Engineer: The target is an HU family DNA-binding protein from the Streptomyces violaceusniger group, and the binder is a 79-residue minibinder.

Target sequence: MTTRRQMTAQIAEHAGLSRAQAAAALDALQELVTQSIERGDDVQLKGFGTFRPAHRAARMGRNPHTGQPVEIAATVSMRFKPSRALTERLSGSTAPDAA

Starting binder: SDEERLREAEGFHGFLRFFLNEQIERQRRELAELRRRGASEAEIRRVARLLRAFEDMRRGMDEFFGRAIRELERRIAAQ

Where do they meet?

Analyst: Two binder helices cover a largely hydrophobic site formed by the target's helices and strands, with charged residues such as Arg4, Glu38 and Arg89 also taking part. All structures and outcomes here are computed, and none has been measured.

Engineer: I'll name mutations by binder position and call the best design so far the reference. What does Glu4 to Tyr do in helix 1?

Analyst: It ranks about level with the start, which remains the reference. Neither side chain keeps a steady contact with the target, so the ring appears to add nothing.

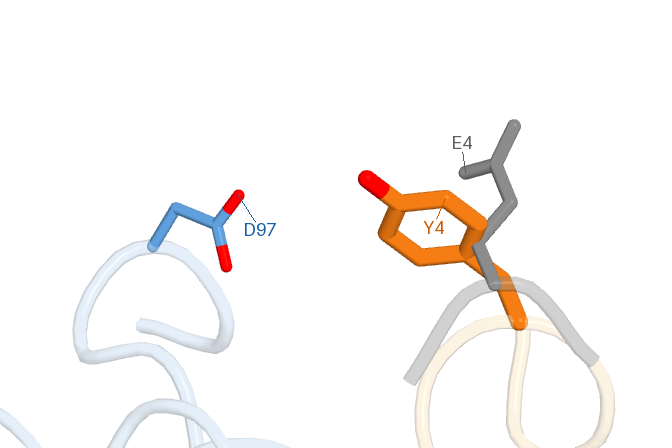
Glu4 to Tyr, with the old side chain in gray, the new one in orange and target Asp97 in blue. Here and below, any dashes link polar atoms that lie close in one sampled model; the description keeps to bonds found in a majority of the models.

Engineer: And Phe15 to Tyr, on the same helix?

Analyst: The rank is essentially unchanged, so Phe stays. Phe lies against target Met7, while Tyr also reaches Thr2 and Gln10 without an evident benefit.

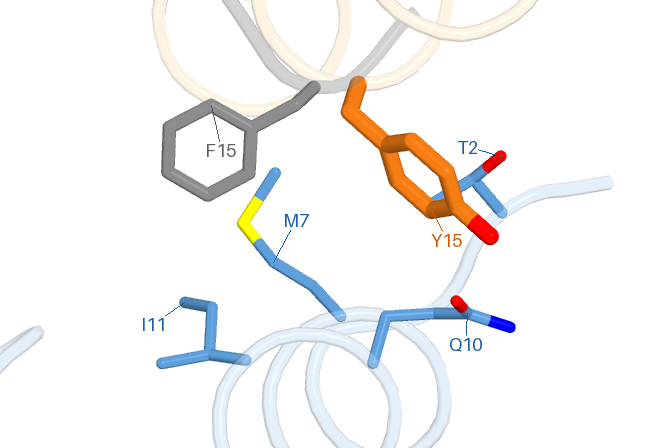
Phe15 to Tyr, with target Thr2, Met7, Gln10 and Ile11.

Engineer: What about Phe15 to Met together with Ala53 to Leu in helix 2?

Analyst: That variant ranks better and becomes the reference. Met15 keeps the contact with target Met7. Ala53 meets only target Ile37, whereas Leu extends to the strand residues Val76, Ser77 and Met78.

Elsewhere, binder Gln23 gains hydrogen bonds to target Thr34 and the Gln30 backbone, and binder Met57 reaches Ile37, while binder Met61 loses its packing against Phe51 and Phe80. Leu may fill space that Ala leaves empty, but the mutations come together, so neither can take the credit alone.

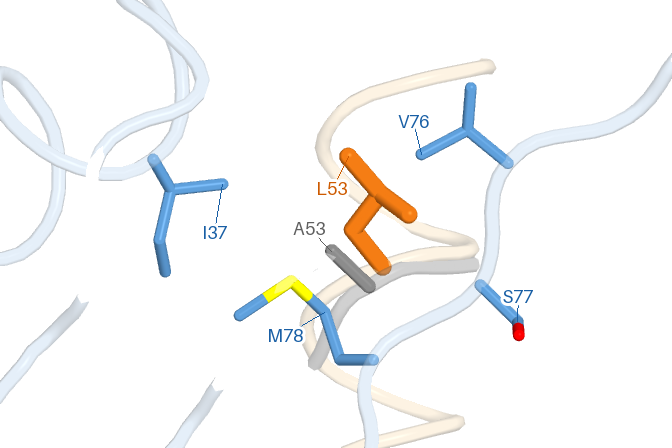
Ala53 to Leu, with target Ile37, Val76, Ser77 and Met78.

Engineer: How does Met15 to Val compare?

Analyst: It scores alongside the reference, and Met is retained. The shorter, branched side chain still rests on target Met7.

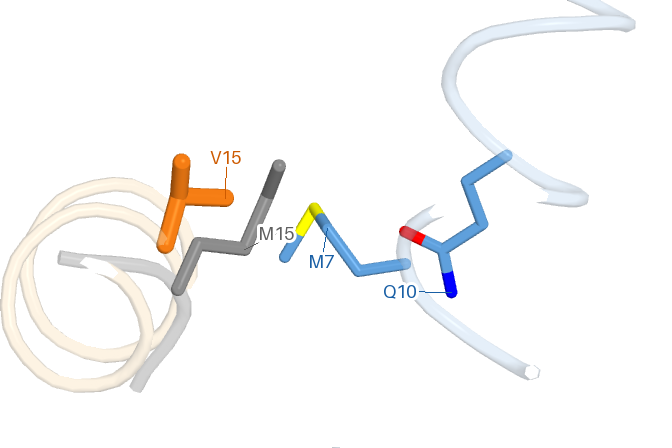
Met15 to Val, with target Met7 and Gln10.

Engineer: What happens with Gln27 to Phe in helix 1?

Analyst: This variant is expected to be a stronger binder, and it is carried forward. Gln only grazes target Thr34, while Phe settles against it. The ring probably offers a better nonpolar surface for the threonine's methyl group.

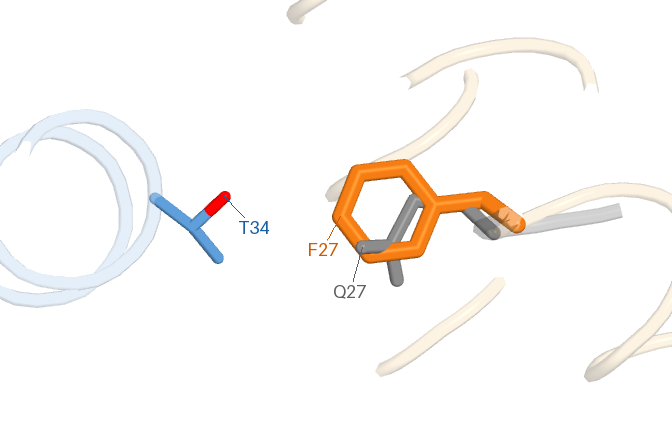
Gln27 to Phe, with target Thr34.

Engineer: And Phe65 to Tyr in helix 2?

Analyst: It ranks lower, so Phe stays. Phe contacts target Phe48 and Leu90, but Tyr keeps only Leu90. The added hydroxyl may be hard to accommodate among these hydrophobic groups. Binder Arg26 also gains a salt bridge to target Asp27 and a hydrogen bond to Gln30, though it comes near the like-charged Arg4.

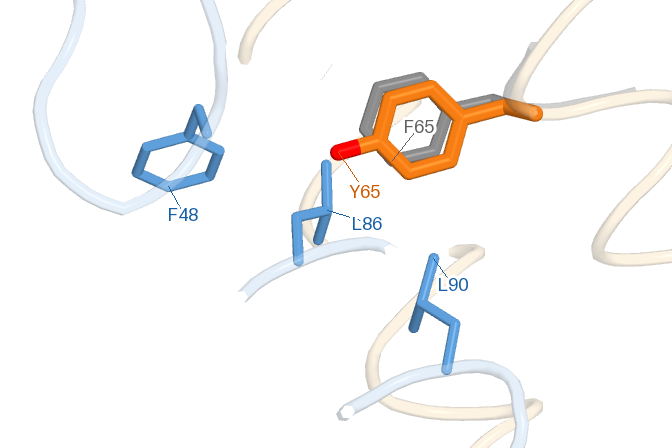
Phe65 to Tyr, with target Phe48, Leu86 and Leu90.

Engineer: Next door, what does Phe64 to Met do?

Analyst: It scores far below the reference and is dropped. Phe lies against target Phe80, Pro82, Leu86 and Leu90. The variant cannot be placed reliably on the target, so its contacts are unknown. Plausibly, a flexible chain cannot replace the broad, rigid ring across that patch.

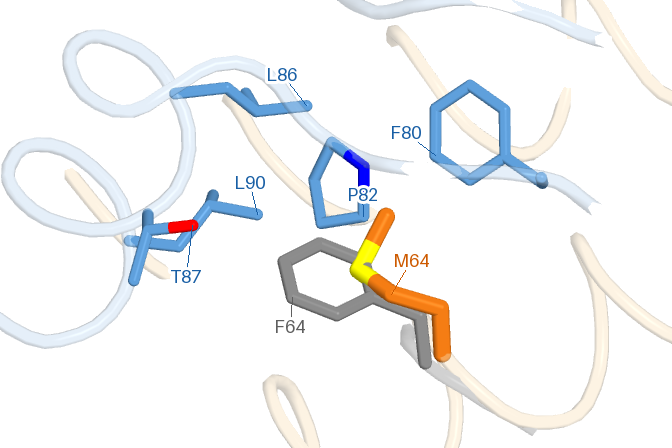
Phe64 to Met, with target Phe80, Pro82, Leu86, Thr87 and Leu90.

Engineer: What about Phe65 to His?

Analyst: That ranks far worse, and Phe again stays. No dependable binding arrangement emerges to compare with the original contacts at target Phe48 and Leu90. Taken with Tyr, the result suggests that this spot disfavors a ring carrying polar atoms.

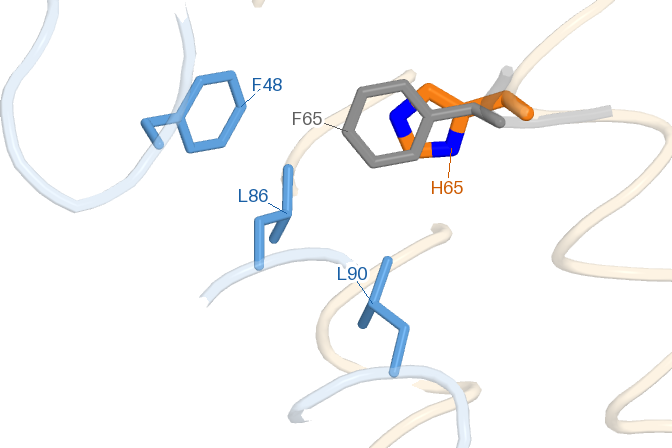
Phe65 to His, with the variant overlaid on the reference's pose beside target Phe48, Leu86 and Leu90.

Engineer: How does Asp56 to Tyr fare, also in helix 2?

Analyst: It is predicted to destabilize the complex and is not kept. Both residues touch target Ser77 and Met78, but only Asp hydrogen-bonds to the Met78 backbone. The extra bulk apparently does not make up for that bond.

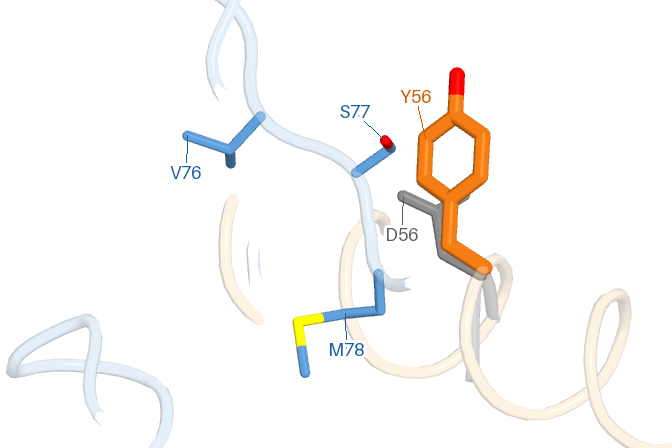
Asp56 to Tyr, with target Val76, Ser77 and Met78.

Engineer: And Met61 to Val, further along that helix?

Analyst: The variant ranks higher and is the new reference. Met only brushes target Phe51 and Phe80, while Val packs against both strand residues. A compact, branched side chain may fit these rings better, with less flexibility to lose on binding.

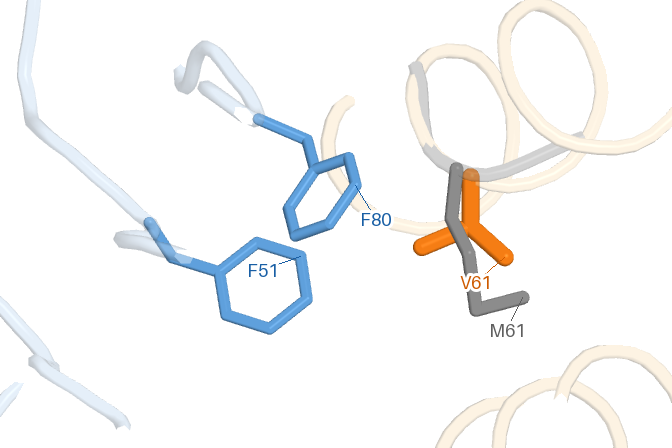
Met61 to Val, with target Phe51 and Phe80.

Engineer: Back in helix 1, what does Glu8 to Ile do?

Analyst: It is expected to give a weaker binder, so Glu remains. Glu lies along target Arg89 and forms a salt bridge with it, whereas Ile hardly reaches Arg89 or Leu90. Binder Arg5 gains contact with Leu90, and binder Phe54 loses Thr34. The missing charge pair is the likeliest cost.

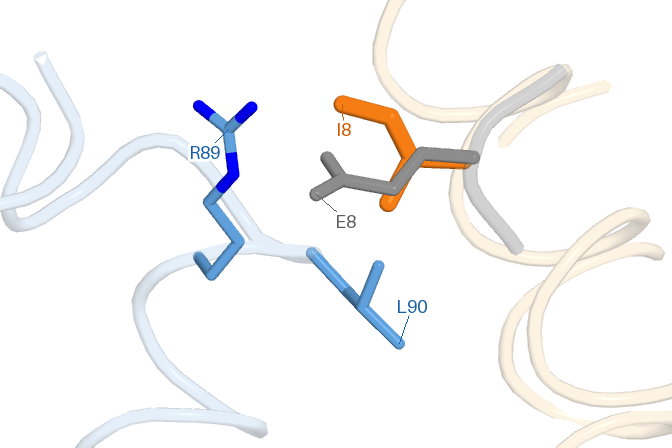
Glu8 to Ile, with target Arg89 and Leu90.

Engineer: What about Val61 to Glu?

Analyst: It ranks far lower, and Val stays. Where Val meets target Phe51 and Phe80, Glu merely skims Phe80. Binder Leu16 picks up Phe51, and binder Glu22 loses its hydrogen bond to Gln30. Taking a carboxylate out of water and placing it by these rings is probably costly.

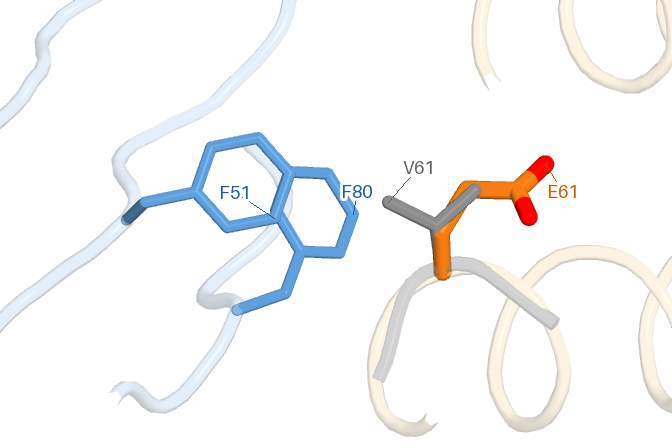
Val61 to Glu, with target Phe51 and Phe80.

Engineer: How about Phe12 to Leu in helix 1?

Analyst: It ranks much the same, leaving the reference as it is. Phe sits against target Phe48, Leu86 and Arg89, while Leu makes only glancing contact with Leu86, Arg89 and Leu90. Binder Glu8 gains Leu90, but the contacts do not clearly explain why the looser fit is tolerated.

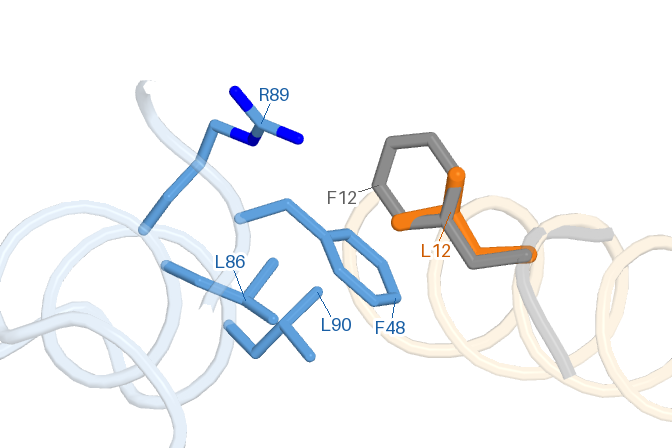
Phe12 to Leu, with target Phe48, Leu86, Arg89 and Leu90.

Engineer: And Glu8 to Asp?

Analyst: This variant scores about even with the reference, so Glu is kept. Asp gives up the packing against target Arg89 but preserves the salt bridge, and binder Phe19 loses target Leu26. Set beside Ile, this suggests that charge matters more than length at position 8.

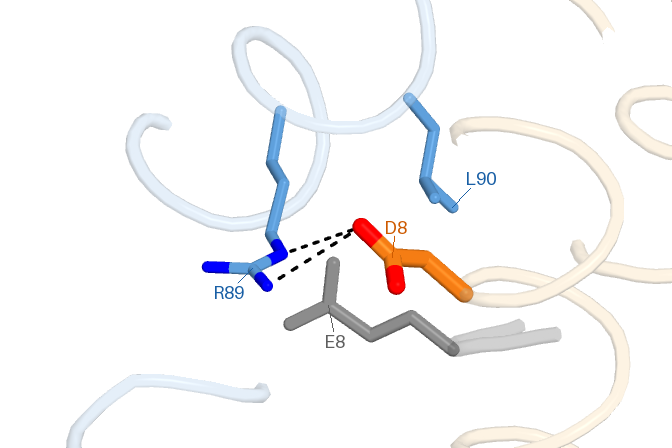
Glu8 to Asp, with target Arg89 and Leu90.

Engineer: What does Met15 to Ile change?

Analyst: The rank holds steady, and Met stays. Either residue contacts target Met7. Binder Arg26 gains a salt bridge to target Asp27, while binder Phe19 loses Leu26. Position 15 seems to accept varied hydrophobic shapes.

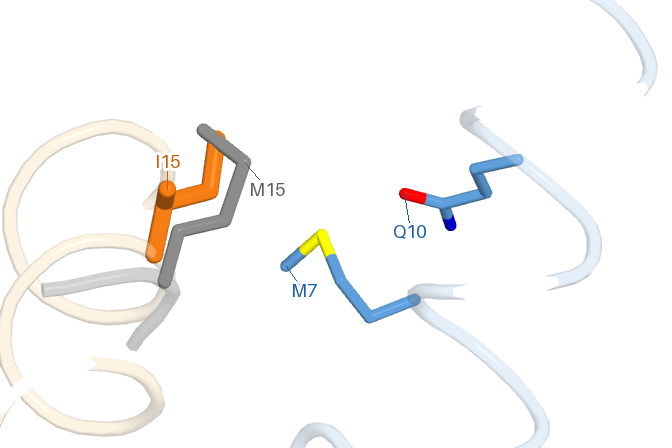
Met15 to Ile, with target Met7 and Gln10.

Engineer: And its neighbor, Leu16 to Ala?

Analyst: That mutation is predicted to stabilize the complex, and it joins the reference. Ala contacts target Phe48 just as Leu does, while binder Glu8 stops packing against Arg89 but keeps its salt bridge. The smaller side chain might relieve crowding, though the contacts alone do not explain the gain.

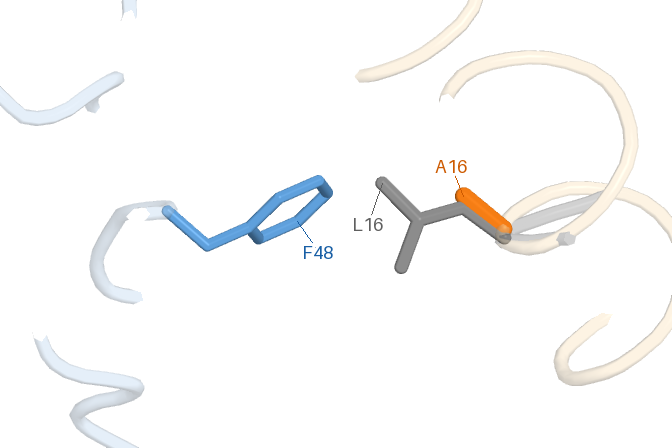
Leu16 to Ala, with target Phe48.

Engineer: In helix 2, what about Leu72 to Ile?

Analyst: It ranks about the same and is not adopted. Both isomers only graze target Leu90, so moving the branch probably changes little.

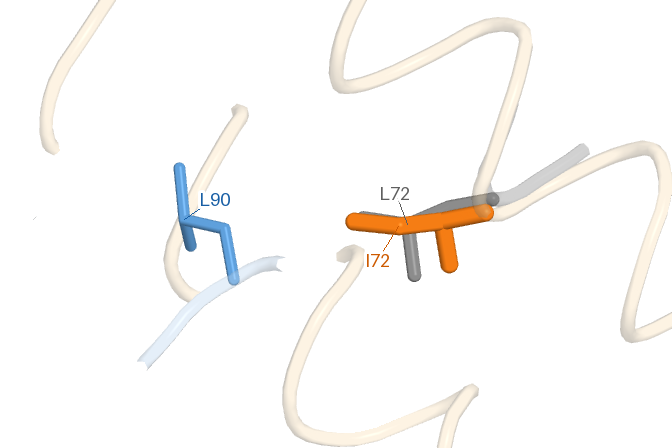
Leu72 to Ile, with target Leu90.

Engineer: How does Ala68 to Ile do on that helix?

Analyst: It scores on a par with the reference, so Ala remains. Ile packs against target Leu90, which Ala scarcely reaches. Binder Glu8 gains packing with Arg89 and Leu90, but binder Phe64 loses Leu90, so the changes may offset one another.

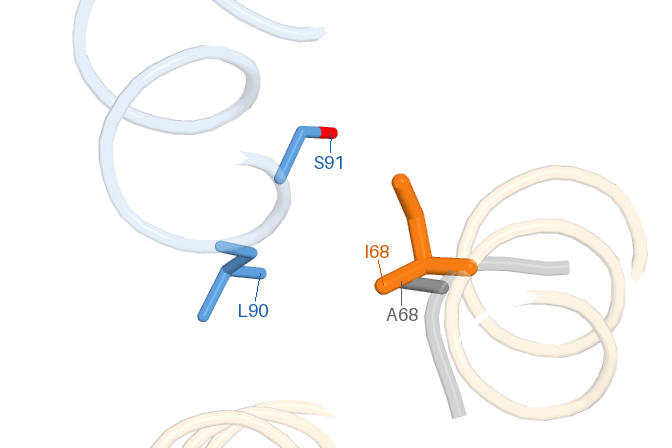
Ala68 to Ile, with target Leu90 and Ser91.

Engineer: Which design is best overall?

Analyst: The one combining Phe15 to Met, Leu16 to Ala, Gln27 to Phe, Ala53 to Leu and Met61 to Val. It ranks far better than the start, and its interface is predicted with confidence.

Final binder: SDEERLREAEGFHGMARFFLNEQIERFRRELAELRRRGASEAEIRRVARLLRLFEDMRRGVDEFFGRAIRELERRIAAQ

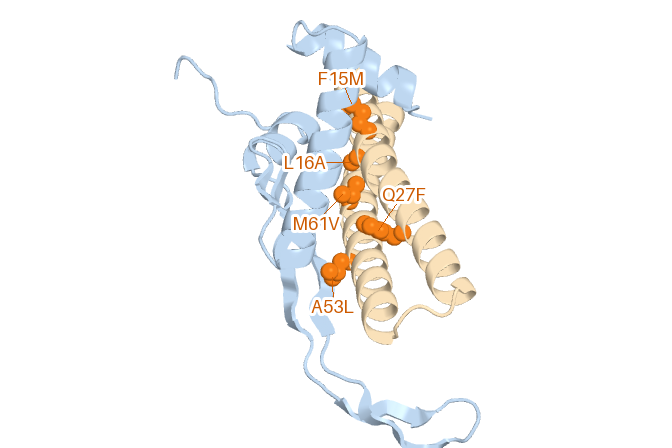
The final complex, with the target in pale blue, the binder in pale orange and side chains that differ from the start as orange spheres.

Engineer: So what does this target want from a binder?

Analyst: The predictions favor a closely fitted hydrophobic face. On helix 2, that means Phe64 against target Phe80, Pro82, Leu86 and Leu90, Phe65 against Phe48 and Leu90, and a compact Val61 against Phe51 and Phe80. Binder Leu53, reaching the target strand, is favored in combination with Met15. On helix 1, they favor a small Ala16 by target Phe48 and an aromatic Phe27 on Thr34.

They also favor an acidic residue at binder position 8 for target Arg89, and binder Asp56 for the Met78 backbone. Binder positions 4, 12, 15, 68 and 72 tolerate the substitutions tried, and added contacts do not always raise the rank. The changes predicted to weaken binding are a carboxylate at 61, a more polar ring at 65, Met in place of the ring at 64, and trading the acids at 8 or 56 for bulky, uncharged side chains.